# Designing a minibinder against a Rhodovulum DUF3168 domain-containing protein

Target, the DUF3168 domain-containing protein from Rhodovulum: MFASKAIRHAIADLLEAAEISVDTPAGRLPVTILRSPPSGGWVKDDALPGIYMYLRREEIRPASMTRSARTITMDLILEARGADAEDQLDDMQRAVERSIAASANLGGLVMEIRPVDAEIHLERGSVIFGARRLSWSVRVEVPRADPSL

Starting binder: SDPNDRIVQSEKRGELISIVIRPDRITAYATDDPAAIAAMRAAETVDEVLEAARRHGVEPFASGPISLEEVIARLPPDFPTFADFLRRRFLR

Structure prediction before any mutation:
Amino acid sequence: MFASKAIRHAIADLLEAAEISVDTPAGRLPVTILRSPPSGGWVKDDALPGIYMYLRREEIRPASMTRSARTITMDLILEARGADAEDQLDDMQRAVERSIAASANLGGLVMEIRPVDAEIHLERGSVIFGARRLSWSVRVEVPRADPSL
Amino acid sequence: SDPNDRIVQSEKRGELISIVIRPDRITAYATDDPAAIAAMRAAETVDEVLEAARRHGVEPFASGPISLEEVIARLPPDFPTFADFLRRRFLR
């Protein structure tokens, strides 16, 4: 499997297996995991709270004559709505970071995965909607002739 | 307050962008002053955001009867995901 595809699938499988949910005044809500960005640019209301992911950047450098080193930036977008949206996003971010940290480099699939950035957005008015972009740096080394994991 | 009013904020690495959207005008701020950030985040209404900015000497980087596209064009370069967020939430 091509390296970036393998990494996306591994993260999605990890987050689905974690069965992430959040407590709200109305009860506990499951968090929807989407393996790619939703059509229209955000998670639909009936699927909130939700998480989706995408590859933002890949840097490719030689590691040797036959292998390349790839540094991949993976973005996870967390979205929630409601009066308690910030608390939901805090709980989601905590669950995501704990799950990735406990995964031991995605079960040894990658050489390193570490958090590098968080960007926080909040819309307030007649509705409250929040989003967070959590960025991870992922490092792998693959054959130049076949960049597969 | 007015149901069409919006406060839209983005925070990253100790810097806040705060956009106040009214039917006739938009006012946008950027600050890295922790006291200003705390006050502008704590604000619950448009007027409270404006007063917090004034109290802490935060001048807008865009203000007036301007479009959200004009504000996006003037965003600090470090906030490209916020531009996407604004387009998705308000411009489709």

All structures and effects described here were predicted by a structural model and, although plausible, have not been verified by measurement.

## 1. Arg6→Met, Ile7→Leu and Gln9→Asn

These changes in the binder's first strand left predicted affinity about the same. Met6 packed against target Glu123 and Gly125 but lacked arginine's salt bridge to Glu123. Leu7 and Asn9 kept their backbone hydrogen bonds to target Arg124 and Leu122, respectively, although the shorter Asn9 lost its hydrogen bond to Arg124. The starting design remained the parent.

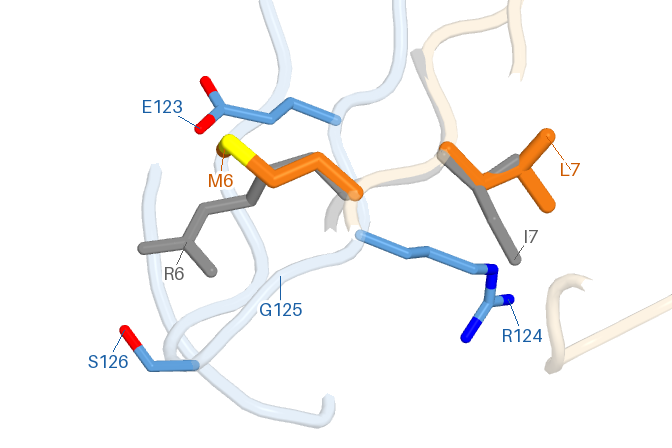
Arg6→Met and Ile7→Leu beside target Glu123 to Ser126, with old side chains gray, new ones orange and target residues blue. Here and below, any dashes link polar atoms that lie close in one sampled model; the text follows the consensus of the predictions, so the two can differ.

## 2. Arg88→Tyr

Arg88→Tyr, in the binder's fourth helix, made no appreciable difference to the modelled interface and was not kept. Arginine had hydrogen-bonded to target Gly41 and Tyr52 and rested against Trp42. Tyrosine retained only the Trp42 contact, where aromatic packing may have offset the lost bonds.

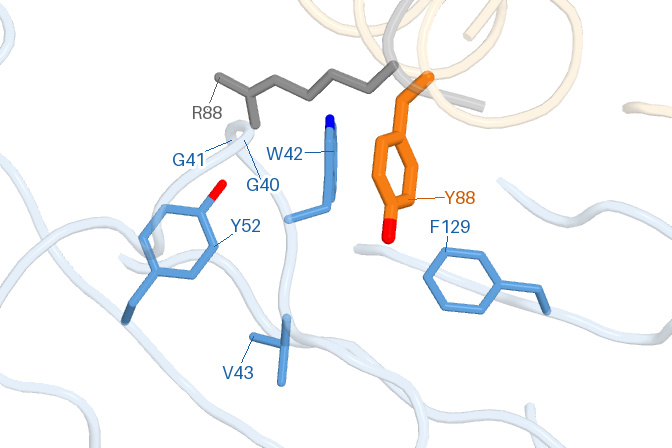
Arg88→Tyr near target Gly41, Trp42 and Tyr52.

## 3. Arg13→Lys

By the model, Arg13→Lys left the binder about as likely to bind, so the parent stood. This loop residue lost its salt bridge to target Asp117 and found no lasting replacement, suggesting that the pair contributed little.

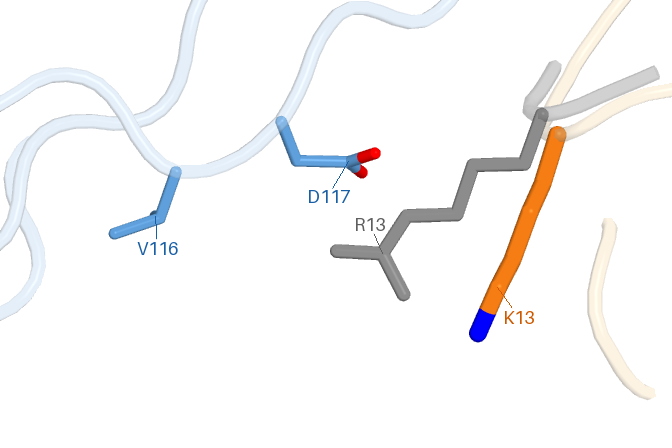
Arg13→Lys near target Val116 and Asp117.

## 4. Val8→Met, Gln9→Asp and Arg88→Tyr

Predicted affinity increased with these changes, and this candidate became the parent. Met8 packed against target Glu123, as valine had. Asp9 preserved the backbone pairing and turned a hydrogen bond with target Arg124 into a salt bridge. Tyr88 lay against target Trp42 and Phe129, while binder Phe85 gained contacts with Trp42 and Leu122.

Because Tyr88 alone had been neutral, the gain probably needed at least one strand change. The new charge pair is an attractive explanation, but it was not tested separately.

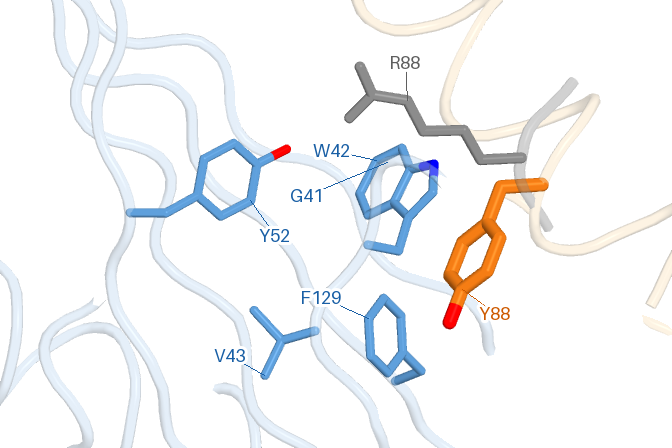
Arg88→Tyr among target Trp42, Tyr52 and Phe129.

## 5. Glu11→Lys and Lys12→Asn

This pair had little effect on the complex's predicted stability and was set aside. Lys11 held the backbone hydrogen bond to target Ile120 despite the charge reversal. Asn12 gave up salt bridges to target Asp117 and Glu119, but also removed a positive charge near target Arg133, so the effects may have cancelled.

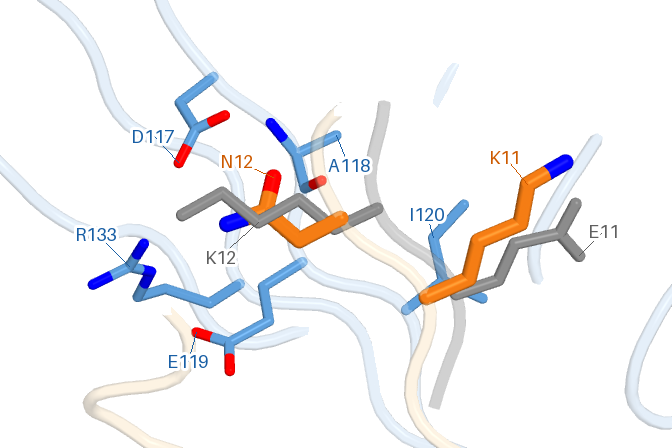
Glu11→Lys and Lys12→Asn near target Asp117, Glu119, Ile120 and Arg133.

## 6. Arg41→His

Arg41→His, in the binder's first helix, was expected neither to help nor to hurt and was not adopted. Arginine had formed a salt bridge with target Glu86 and a backbone hydrogen bond to Arg124. Histidine only grazed Arg124, so both bonds appeared dispensable.

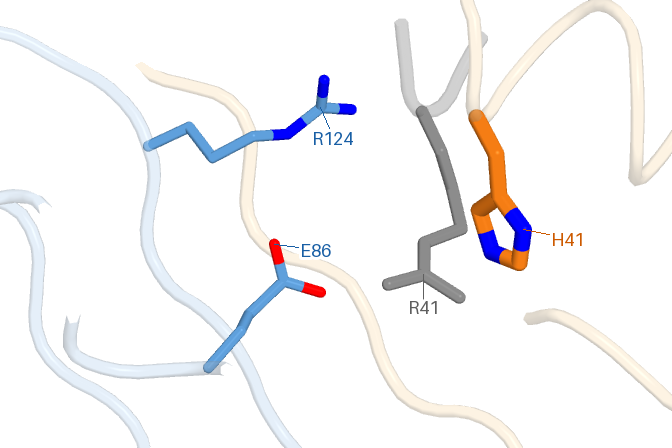
Arg41→His near target Glu86 and Arg124.

## 7. Arg6→Lys and Arg89→Met

Together these changes were predicted to destabilize the complex, and the parent was retained. Lys6 maintained the salt bridge to target Glu123. Met89, in the fourth helix, still packed against target Glu123 and Phe129 but could not pair with the carboxylate. That lost charge is the likelier cause, since position 6 had tolerated methionine in candidate 1, though neither change was tried alone.

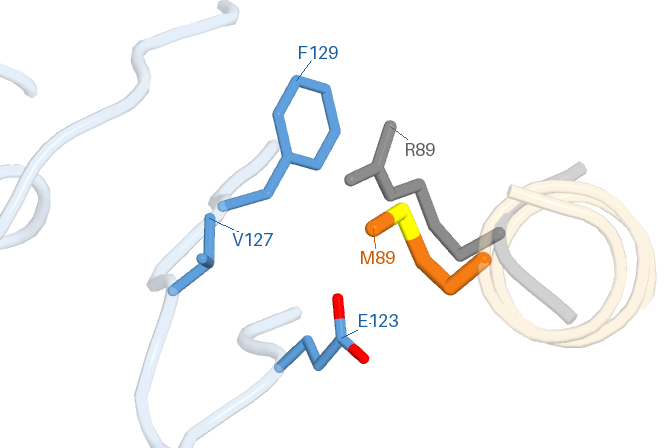
Arg89→Met beside target Glu123, Val127 and Phe129.

## 8. Arg92→Leu

With Arg92→Leu, predicted affinity held steady and the parent stayed in place. Neither side chain at the binder's C-terminus made a persistent target contact in this comparison.

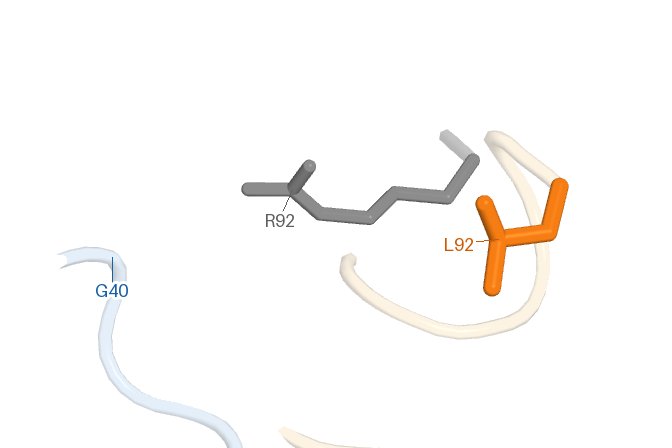
Arg92→Leu with target Gly40.

## 9. Glu11→Val and Ser18→Asp

This candidate was far less likely to bind, by the model, and was discarded. It had no reliable placement on the target, so its contacts could not explain the drop. In the parent, Glu11 paired with target Ile120 through its backbone, while Ser18, in the second strand, made no consistent contact. A disturbance of the binder's own sheet is one possibility.

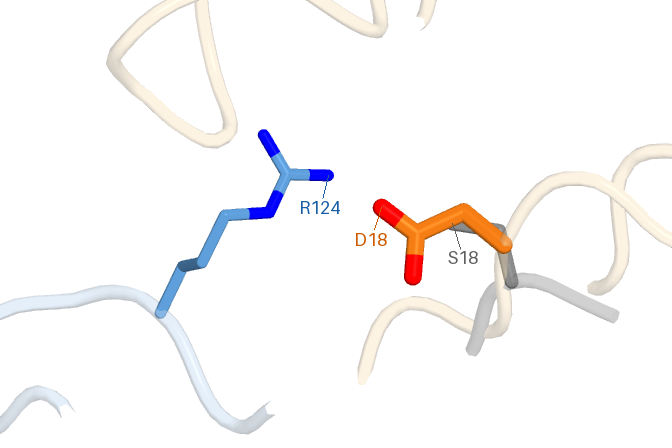
Ser18→Asp near target Arg124, with the candidate laid onto the parent's pose.

## 10. Ser10→Ala and Glu11→Gln

The modelled interface deteriorated sharply with this pair, which was also dropped. Again, no dependable binding arrangement emerged. Alanine lacks the hydroxyl with which Ser10 had hydrogen-bonded to target His121, and that loss may have mattered. Both steep declines involved position 11, but lysine had been tolerated there, so glutamate did not seem strictly necessary.

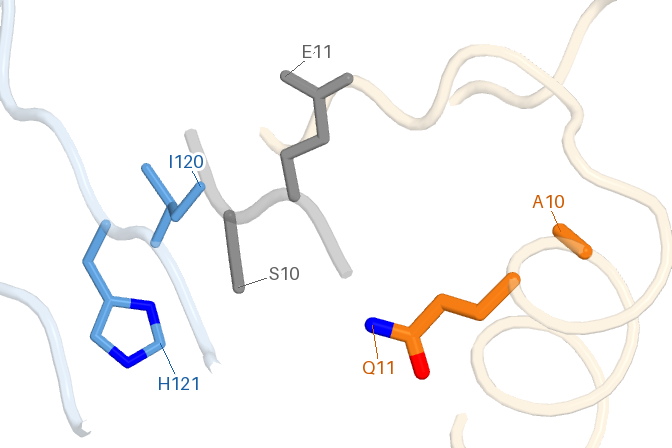
Ser10→Ala and Glu11→Gln near target Ile120 and His121, with the candidate laid onto the parent's pose.

## 11. Arg41→Gln

Arg41→Gln left the predicted likelihood of binding essentially unchanged and was not carried forward. Like histidine, glutamine lost the bonds to target Glu86 and Arg124, further evidence that this helix position contributed little.

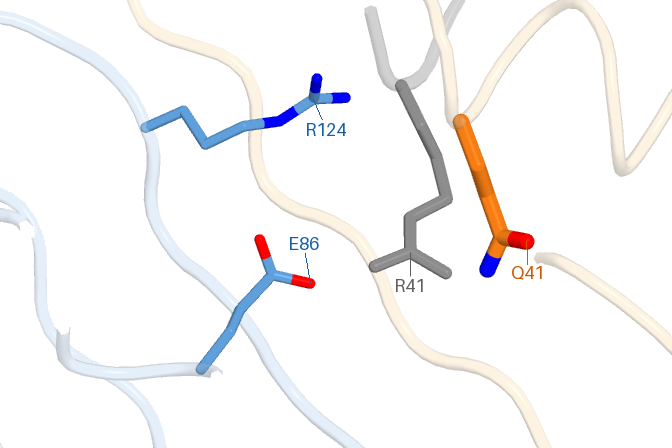
Arg41→Gln near target Glu86 and Arg124.

## 12. Phe82→Met

The model rated Phe82→Met as neutral for binding, and phenylalanine was kept. Its ring, in the fourth helix, had packed against target His121, which methionine merely brushed. That ring contact was apparently not essential.

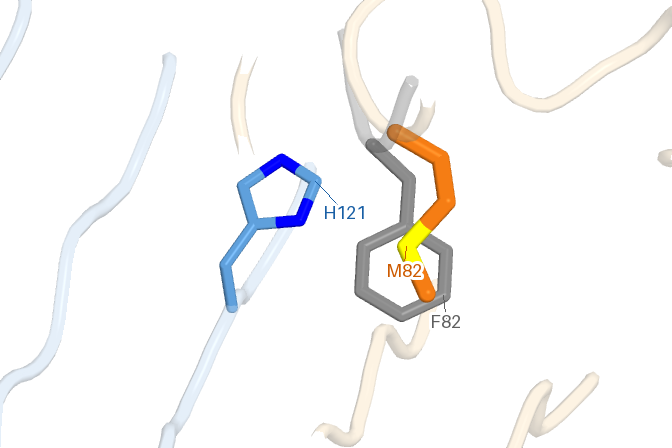
Phe82→Met beside target His121.

## 13. Lys12→His and Thr81→Phe

These changes were predicted to stabilize the complex, giving a new parent. His12 replaced lysine's salt bridges with a hydrogen bond to target Asp117 and packing against Asp117 and Glu119, and it eased the like-charge proximity to Arg133.

In the fourth helix, Thr81 had hydrogen-bonded to target Glu119 and Arg133. Phe81 instead reached across target Trp42, Ile77, His121, Ala131 and Arg133. Covering this partly hydrophobic patch with a large ring plausibly drove the gain, although the two changes were not separated.

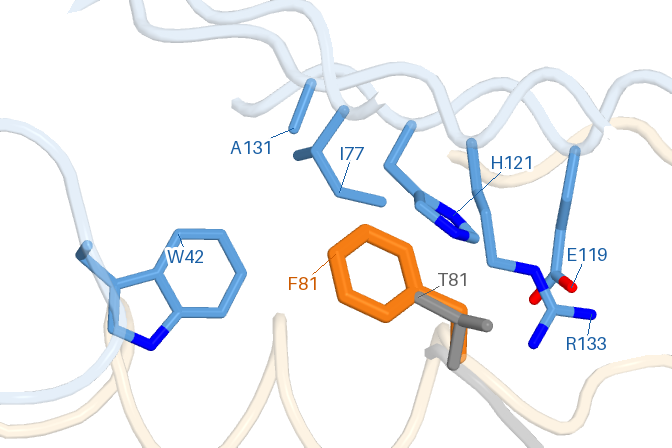
Thr81→Phe among target Trp42, Ile77, Glu119, His121, Ala131 and Arg133.

## 14. Phe79→Arg

Phe79→Arg, in the loop before the fourth helix, greatly increased predicted affinity and was carried forward. The contacts did not explain this, as both side chains made only marginal contact with target Glu119. Arginine may have offered longer-range attraction to that acidic region, or suited the binder's loop better.

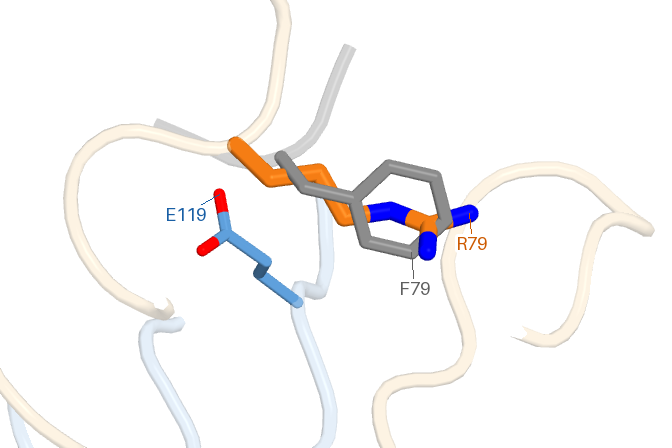
Phe79→Arg near target Glu119.

## 15. His12→Ala and Pro65→Ser

The modelled interface fared about the same with these changes, so neither was kept. Ala12 lost the contacts with target Asp117 but still touched Glu119, which gained a salt bridge from binder Arg13. Loop position 65 had no stable target contact either way. The tolerance of alanine supported Phe81 as the main contributor in candidate 13.

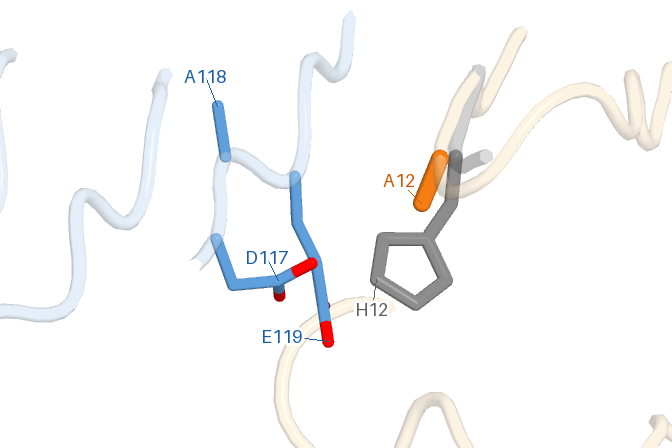
His12→Ala beside target Asp117, Ala118 and Glu119.

## 16. Ile7→Leu, Asp84→Glu and Arg92→Tyr

This trio brought no clear shift in predicted affinity and was not adopted. Leu7 reproduced isoleucine's backbone bond and packing with target Arg124. Glu84, like aspartate, scarcely reached target Trp42. Tyr92 gave up a salt bridge that Arg92 made to target Asp45 in this parent, with no evident net cost.

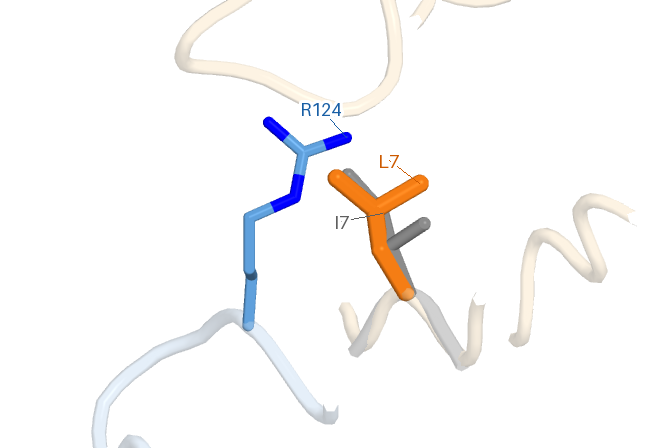
Ile7→Leu beside target Arg124.

## What this target wants from a binder

Candidate 14 was the best overall and, by the model, far more likely to bind than the start, with a confidently predicted interface. It carried Val8→Met, Gln9→Asp, Lys12→His, Phe79→Arg, Thr81→Phe and Arg88→Tyr.

Final binder: SDPNDRIMDSEHRGELISIVIRPDRITAYATDDPAAIAAMRAAETVDEVLEAARRHGVEPFASGPISLEEVIARLPPDRPFFADFLRYRFLR

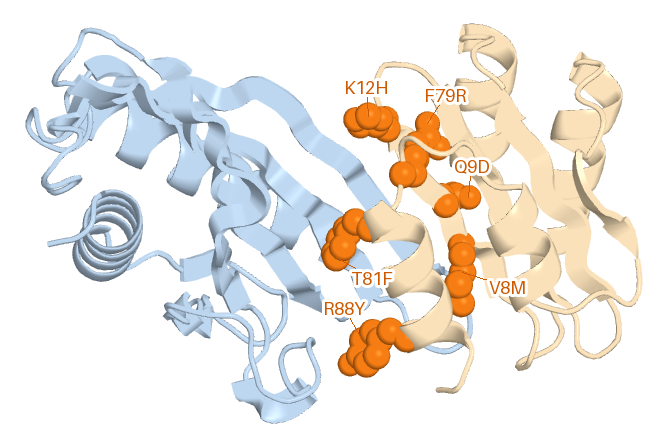
The whole final complex, with the target pale blue, the binder pale orange and side chains that differ from the start as orange spheres.

The predictions favor a binder strand whose positions 7, 9 and 11 pair through the backbone with target Arg124, Leu122 and Ile120. Along it, they favor an acidic residue at 9 facing target Arg124 and a small hydroxyl at 10 facing His121.

Beside the strand, they favor a helix presenting aromatic rings at 81, 85 and 88 to the surface around target Trp42, His121, Phe129 and Ala131, with arginine at 89 to meet Glu123. Arginine at 79 had the clearest individual support, although its mechanism remained uncertain.

Binder positions 12, 13, 41 and 92 could lose salt bridges at little predicted cost. The changes to avoid are Glu11→Val with Ser18→Asp, Ser10→Ala with Glu11→Gln and, less severely, Arg6→Lys with Arg89→Met.